Substitutions in a minibinder against Imm1

The target is Imm1, the immunity protein of a predicted polymorphic toxin system from Actinokineospora. The sequence used may be one domain of it.

Target sequence: MTIEVGWGIDHADGTFGGDRMSLRTAADVEEFVRRLGGDGAGVAWVNHKGRSLWNAELGIPDHEVFAAVYAGFGYFSYQDPTVDKCYPVGLPDSPEVEYDDDDFPPGSGVSTTLLTRAVAEFLATKARPTCLDWTS

The site combines strands carrying Trp7, Phe16, Trp45, Glu64 and Phe66 with loops, one running through Trp54, Leu58 and Ile60, another holding Tyr99 and the acidic Asp100, Asp101 and Asp102. The 77-residue binder meets it mainly with its third helix, second strand and neighboring loops.

Starting binder: NKFDYEPQLEEVMEKLENGEEIDLVYEFPLEEVERNPEELKDFYRILKHLLHPSYSVEKVPNGDKLEVRISPRRRKR

Predicted structure:
């Protein structure tokens, strides 16, 4: 089972960069969340390679999953063919993350430890992580 | 009548293949977009897949048009 992730980095010198990883192990997931907490890191797309494709010609996965680390909180959004776009119920003090049209709402942030568990569960199951609270 | 984004998508894909920077605005009649919400959803999903995180992709109503704006990502000051 492999997850591919990628995100942009706004460097302090005004240049824009990026980072990508293949996640195969719990240690890879821990490193992903650590890097995502780095200065200037944006929102990551999260692509589980064990899932089907929505568009095979363009290689578009059947799910839309994004993750971020902002202000010390972890963020995770989930959508697939059977689940409309959703966000966890998180810590009430967690701020909104503004990122184009793909914002994370206020109160949806969790600990980075819990984000790490959620990504590891997604890696193992290919499904919406049950360790997060989705009741809204 | 029909919301057709294929020419716009072809242009985006050509620029990506050629390594050209993308900085442009596509306009669609808002009435046609509103009649065809699944086609707008599909177009936006494809653009996000092709362009995230290097580009910002935004949907902005402007009068009787919907603007789909694609620009190189830059962090605000």
């Amino acid at each position: 089972m492999t997850i591919e992730v990628g995100w942009g980095i706004d460097h302090a010198d005004g240049t824009f960069g990026g980072d990508r990883m293949s996640l195969r192990t719990a240690a890879d997931v821990e490193e992903f969340v650590r890097r995502l907490g780095g200065d200037g890191a944006g929102v990551a797309w999260v692509n589980h390679k064990g899932r089907s494709l929505w568009n095979a010609e363009l290689g578009i996965p059947d799910h839309e999953v994004f993750a971020a680390v902002y202000a010390g909180f972890g963020y995770f959004s989930y959508q697939d063919p059977t689940v409309d776009k959703c966000y966890p119920v998180g810590l009430p003090d967690s701020p909104e993350v503004e990122y184009d049209d793909d914002d994370f709402p206020p109160g949806s942030g969790v600990s980075t430890t819990l984000l790490t568990r959620a990504v590891a569960e997604f890696l193992a199951t290919k499904a919406r992580p049950t360790c997060l609270d989705w009741t809204s | 009548n029909k919301f057709d984004y294929e020419p716009q998508l072809e242009e985006v894909m050509e620029k990506l293949e050629n390594g050209e920077e993308i900085d442009l605005v596509y306009e669609f009649p808002l009435e046609e977009v509103e009649r065809n919400p699944e086609e707008l959803k599909d177009f936006y999903r494809i653009l996000k897949h092709l362009l995230h995180p290097s580009y910002s992709v935004e949907k902005v109503p402007n009068g009787d048009k919907l603007e789909v704006r694609i620009s190189p990502r830059r962090r605000k000051r």

All structures and effects on binding here are computational predictions, not measurements. Each step alters the binder and is compared with the current lead, initially this starting design.

Problem. The binder's Ser56, in its second strand, only grazes the target's Asp100. Does Ser56Gly improve binding?

Solution. No, predicted binding is far worse. Gly56 still grazes Asp100, but the binder shifts, its Lys48 losing a salt bridge to the target's Glu64 while its Arg45 gains one. Glycine's flexibility may loosen the strand.

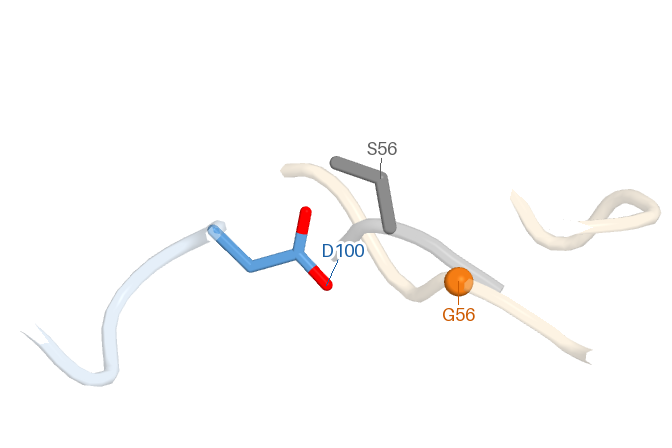
Ser56Gly beside the target's Asp100, with the old side chain gray, the new one orange and target residues blue. Only one of the repeated predictions is pictured each time, with dashes for its possible hydrogen bonds; the description keeps to bonds found in a majority of the models.

Problem. The binder's Met13, in the first helix, rests against the target's Leu58. Its Arg45, in the third, lies against Trp54 and Glu64 and hydrogen-bonds to the Pro61 backbone. Met13Gln + Arg45Asn: keep or toss?

Solution. Toss; predicted binding worsens. Gln13 only brushes Leu58, and Asn45 keeps just a faint touch on Glu64. Lost nonpolar packing, shorter reach or both could be responsible.

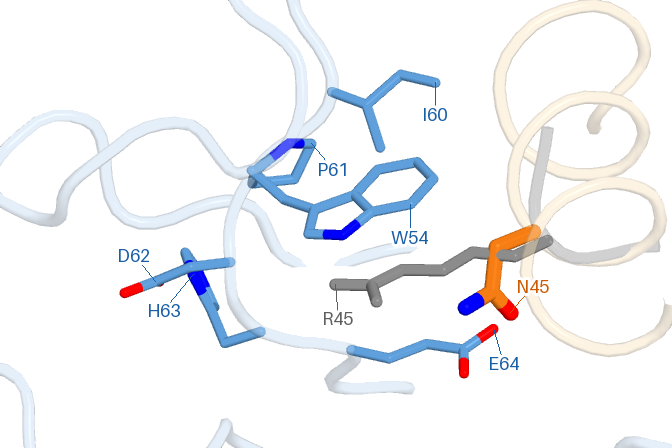
Arg45Asn near the target's Trp54, Pro61 and Glu64.

Problem. The binder's loop residue His52 sits against the target's Trp45, Phe66 and Tyr99 and hydrogen-bonds to the Val43 backbone. Would His52Phe help or hurt?

Solution. Neither, really, in the prediction, so it is not adopted. Phe52 keeps those aromatic neighbors and adds Ala44, perhaps making up in packing for the lost hydrogen bond.

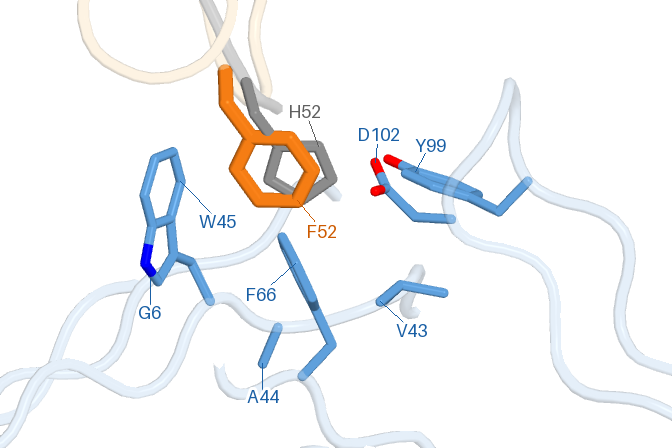
His52Phe among the target's Val43, Ala44, Trp45, Phe66 and Tyr99.

Problem. The binder's Lys48, on the third helix, forms salt bridges with the target's Glu64 and Asp102, close to the like-charged Lys85. Its loop residue Arg75 touches Asp10. Might Lys48Phe + Arg75Met make a weaker binder?

Solution. Yes, it is predicted to be far weaker. Phe48 settles against Trp45, Phe66 and Asp102, while Met75 finds no lasting partner. Removing positive charge beside acidic residues is a plausible cause, though the substitutions cannot be judged separately.

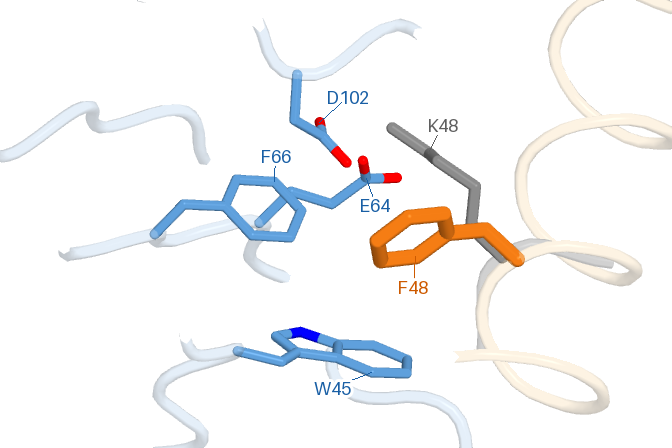
Lys48Phe with the target's Trp45, Glu64, Phe66 and Asp102.

Problem. The binder's Glu58, in the second strand, sits near the target's Asp100, which is also negative. Were the binder to carry Glu58Pro, how would it fare?

Solution. Likely far worse than the current lead, and the prediction cannot place it reliably on the target. Proline removes the like charge, but it lacks a backbone NH and probably distorts the strand.

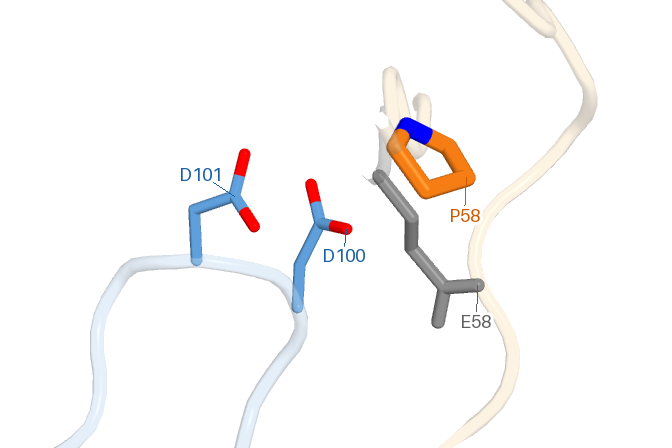
Glu58Pro near the target's Asp100 and Asp101.

Problem. The binder's His49, on the third helix, leans on the target's Ile60 and hydrogen-bonds to the backbone of the target's Leu58. Would you keep the His49Tyr variant or drop it?

Solution. Keep it; predicted binding improves, and it becomes the current lead. Tyr49 packs against Trp45, Gly59, Ile60 and Pro61 and hydrogen-bonds to the Gly59 backbone. The larger ring seems to fill the space between the target's strand and loop. The binder's His52 also gains hydrogen bonds to the target's Gly6 and Tyr99.

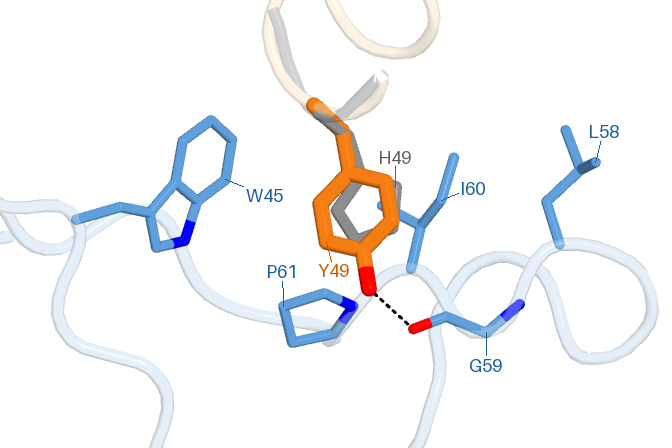
His49Tyr with the target's Trp45 and its loop from Leu58 to Pro61.

Problem. The binder's Asp42, on the third helix, rests on the target's Trp54, and its Glu58 still lies near Asp100. Does Asp42Asn + Glu58Asp improve binding?

Solution. No, predicted binding is worse. Asn42 stays on Trp54, and Asp58, still negative, skims Asp101. The binder shifts, making new strand contacts with the acidic loop but losing its His52 contacts with the target's Gly6 and Tyr99, apparently a poor exchange.

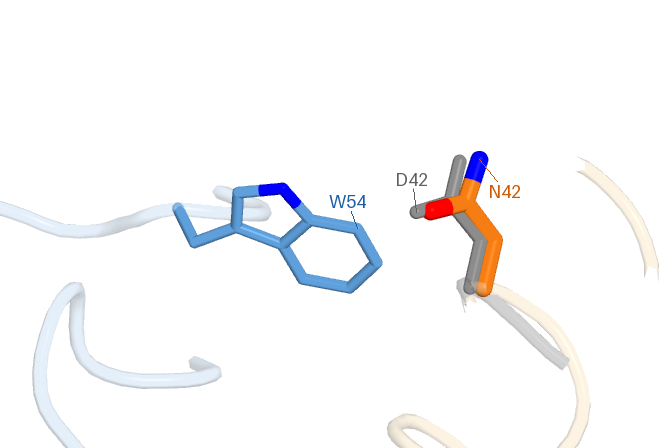
Asp42Asn against the target's Trp54.

Problem. Arg77, the binder's last residue, has no consistent partner on the target. Arg77Glu: keep or toss?

Solution. Either. Predicted binding is about the same, and the current lead stays. Glu77 just brushes the target's Glu98. Although some contacts rearrange elsewhere, this tail position is probably too peripheral for its charge to matter.

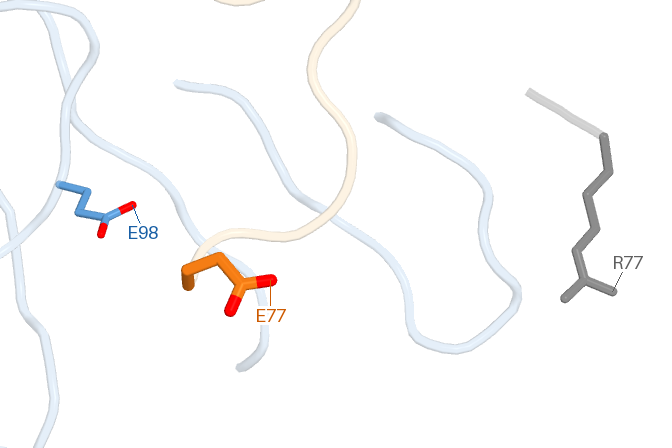
Arg77Glu near the target's Glu98, with the old binder laid onto the new pose.

Problem. The binder's Ile46, on the third helix, nestles against the target's Trp54, Leu58 and Ile60. Would Ile46Val help or hurt?

Solution. Neither, by the computed result, and Ile46 stays. Val46 reaches the same residues, so a slightly smaller branched side chain appears sufficient for this hydrophobic patch.

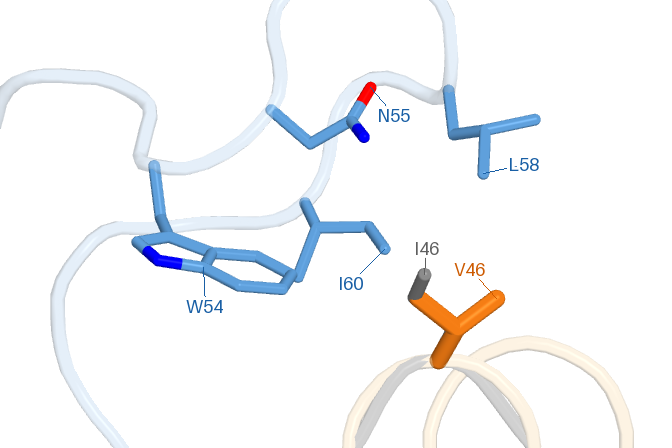
Ile46Val facing the target's Trp54, Leu58 and Ile60.

Problem. The binder's loop residue Arg73 lies on the target's Tyr99 and forms a salt bridge with Asp100, the acid near the binder's Glu58. Could you tell me whether Glu58Pro + Arg73Leu weakens binding?

Solution. Yes, greatly, according to the prediction. Pro58 hardly meets Asp100, Leu73 rests on Phe16 without the salt bridge, and the binder's Lys59 loses its backbone hydrogen bond to Asp101. That fits a distorted strand. Since Glu58Pro was already very damaging alone, the share due to Arg73Leu is unknown.

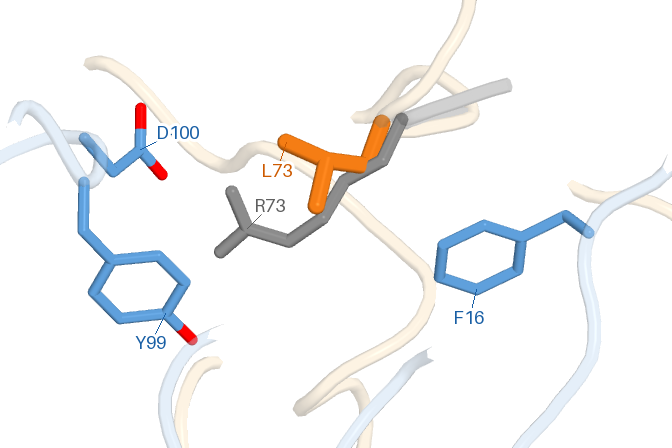
Arg73Leu with the target's Phe16, Tyr99 and Asp100.

Problem. The binder's Arg45 contacts the target's Trp54, Pro61 and Glu64, while its loop residue Pro53 sits on Trp7 and Gly8. How would a binder carrying Arg45Glu + Pro53Leu fare?

Solution. Likely far worse than the current lead, with no dependable binding position. Glu45 could repel the target's Glu64, and losing proline could slacken the loop, but there are no trustworthy contacts to test either idea.

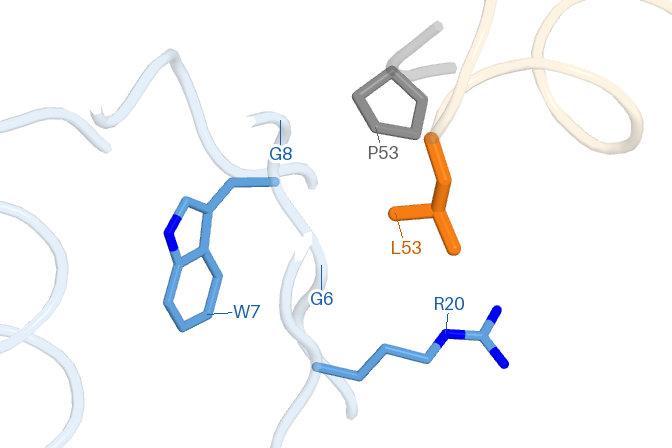
Pro53Leu near the target's Gly6, Trp7, Gly8 and Arg20.

Problem. The binder's Asp42 touches the target's Trp54, and its loop residue Arg74 touches Asp10, Gly14 and Phe16. Would you keep Asp42Val + Arg74Tyr or drop it?

Solution. Either way; predicted binding hardly moves, so the current lead stands. Val42 stays on Trp54, and Tyr74 retains Asp10 and Phe16. These positions seem to offer surface contact without needing charge.

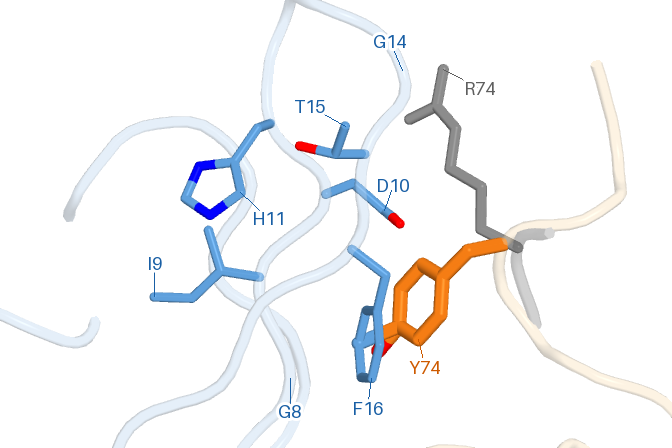
Arg74Tyr beside the target's Asp10, Gly14 and Phe16.

Problem. In the current lead, Lys48 lies along the target's Trp45 and pairs with Glu64 and Asp102. Does Lys48Asn improve binding?

Solution. No, predicted binding is worse. Asn48 holds no lasting contact, and the binder's His52 loses its hydrogen bonds to the target's Gly6 and Tyr99. Asparagine is neutral and probably too short to reach the acids.

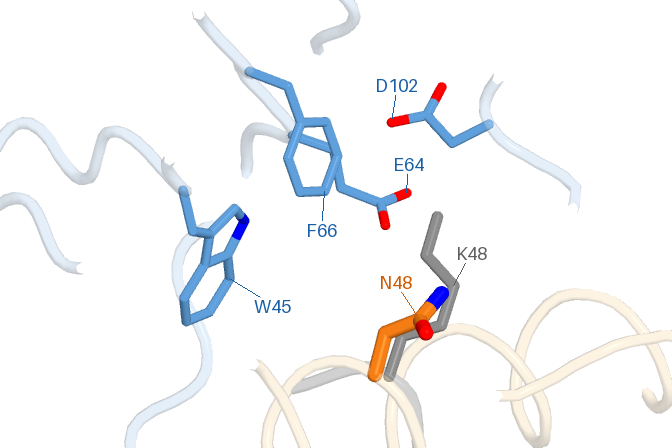
Lys48Asn with the target's Trp45, Glu64, Phe66 and Asp102.

Problem. The binder's His52 now packs against the target's Trp45 and Tyr99 and hydrogen-bonds to Tyr99 and the backbones of Gly6, Val43 and Trp45. Its Glu58 remains near Asp100. His52Phe + Glu58Leu: keep or toss?

Solution. Keep; predicted binding improves, and both join Tyr49 in the current lead. Phe52 nestles among Trp7, Ala44, Trp45 and Tyr99, while the binder's Leu58 packs against Asp100. Leucine plausibly relieves charge repulsion while preserving the strand, as proline would not. The earlier neutral result for His52Phe points toward Glu58Leu, but it came before Tyr49, so the credit remains uncertain.

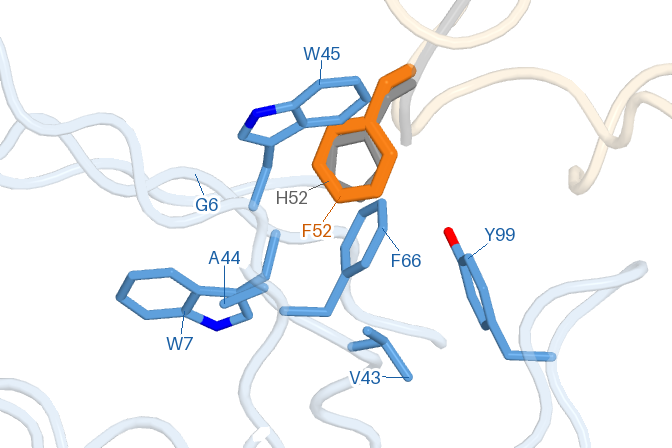
His52Phe among the target's Trp7, Ala44, Trp45 and Tyr99.

Problem. The binder's Tyr49 lies between the target's Trp45 and the loop from Gly59 to Pro61, and its Pro53 rests on Trp7 and Gly8. Would Tyr49Met + Pro53Met help or hurt?

Solution. Hurt, and badly, in the prediction. Met49 keeps Trp45 and Ile60 but loses Pro61 and the hydrogen bond to Gly59. Met53 reaches Gly6, Trp7 and Arg20. Flexible side chains may be poor replacements for rigid rings, though either substitution could dominate.

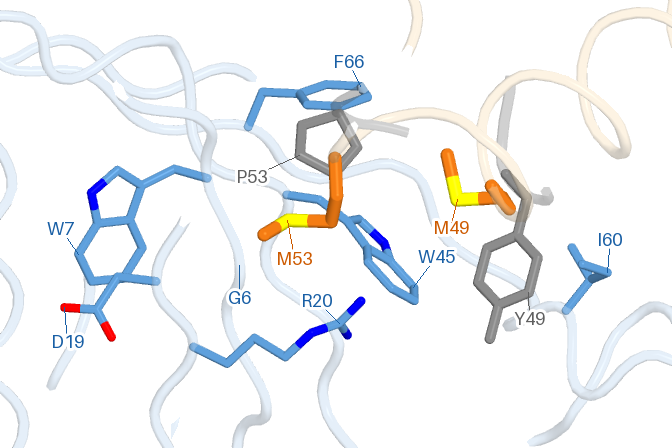
Tyr49Met + Pro53Met with the target's Gly6, Trp7, Arg20, Trp45 and Ile60.

Problem. The binder's Lys48 pairs with the target's Glu64 and Asp102, and its Arg75 now touches Gly14. I wonder whether Lys48Arg + Arg75Pro makes a weaker binder.

Solution. Yes, a weaker one is predicted. Arg48 keeps the salt bridges and adds packing on Trp45, while Pro75 touches Asp10 and Gly14. These contacts do not explain the decline.

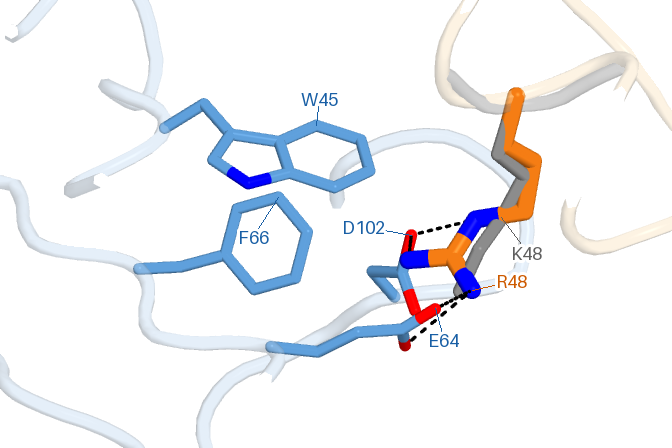
Lys48Arg with the target's Trp45, Glu64, Phe66 and Asp102.

The best design overall carries His49Tyr + His52Phe + Glu58Leu. It is predicted to bind far better than the start, with a confidently modelled interface.

Final binder: NKFDYEPQLEEVMEKLENGEEIDLVYEFPLEEVERNPEELKDFYRILKYLLFPSYSVLKVPNGDKLEVRISPRRRKR

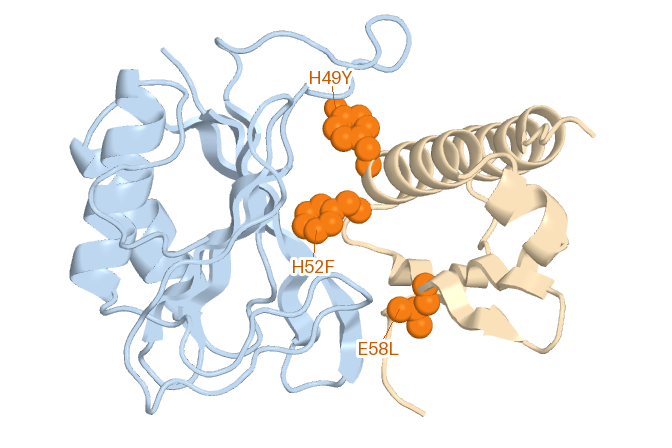
The final complex, with the target pale blue, the binder pale orange and side chains that differ from the start as orange spheres.

The predictions favor a binder that covers the target's aromatic and hydrophobic surface while accommodating its acids. On the binder, position 49 suits tyrosine, which spans the target's Trp45 and neighboring loop. Position 52 takes an aromatic ring near Trp45 and Tyr99, and position 46 takes isoleucine or valine against Trp54 and Ile60. Position 48 does best with lysine reaching Glu64 and Asp102. Beside Asp100, serine is favored over glycine at 56, and uncharged leucine at 58 when paired with Phe52.

The binder's Met13, Arg45, Pro53 and Arg73 look worth retaining, although they were changed only in pairs, while positions 42, 74 and 77 appear more tolerant. The predictions argue against glycine or proline in the strand facing the acidic loop, against a short neutral residue at 48 and, more tentatively, against a negative charge at 58.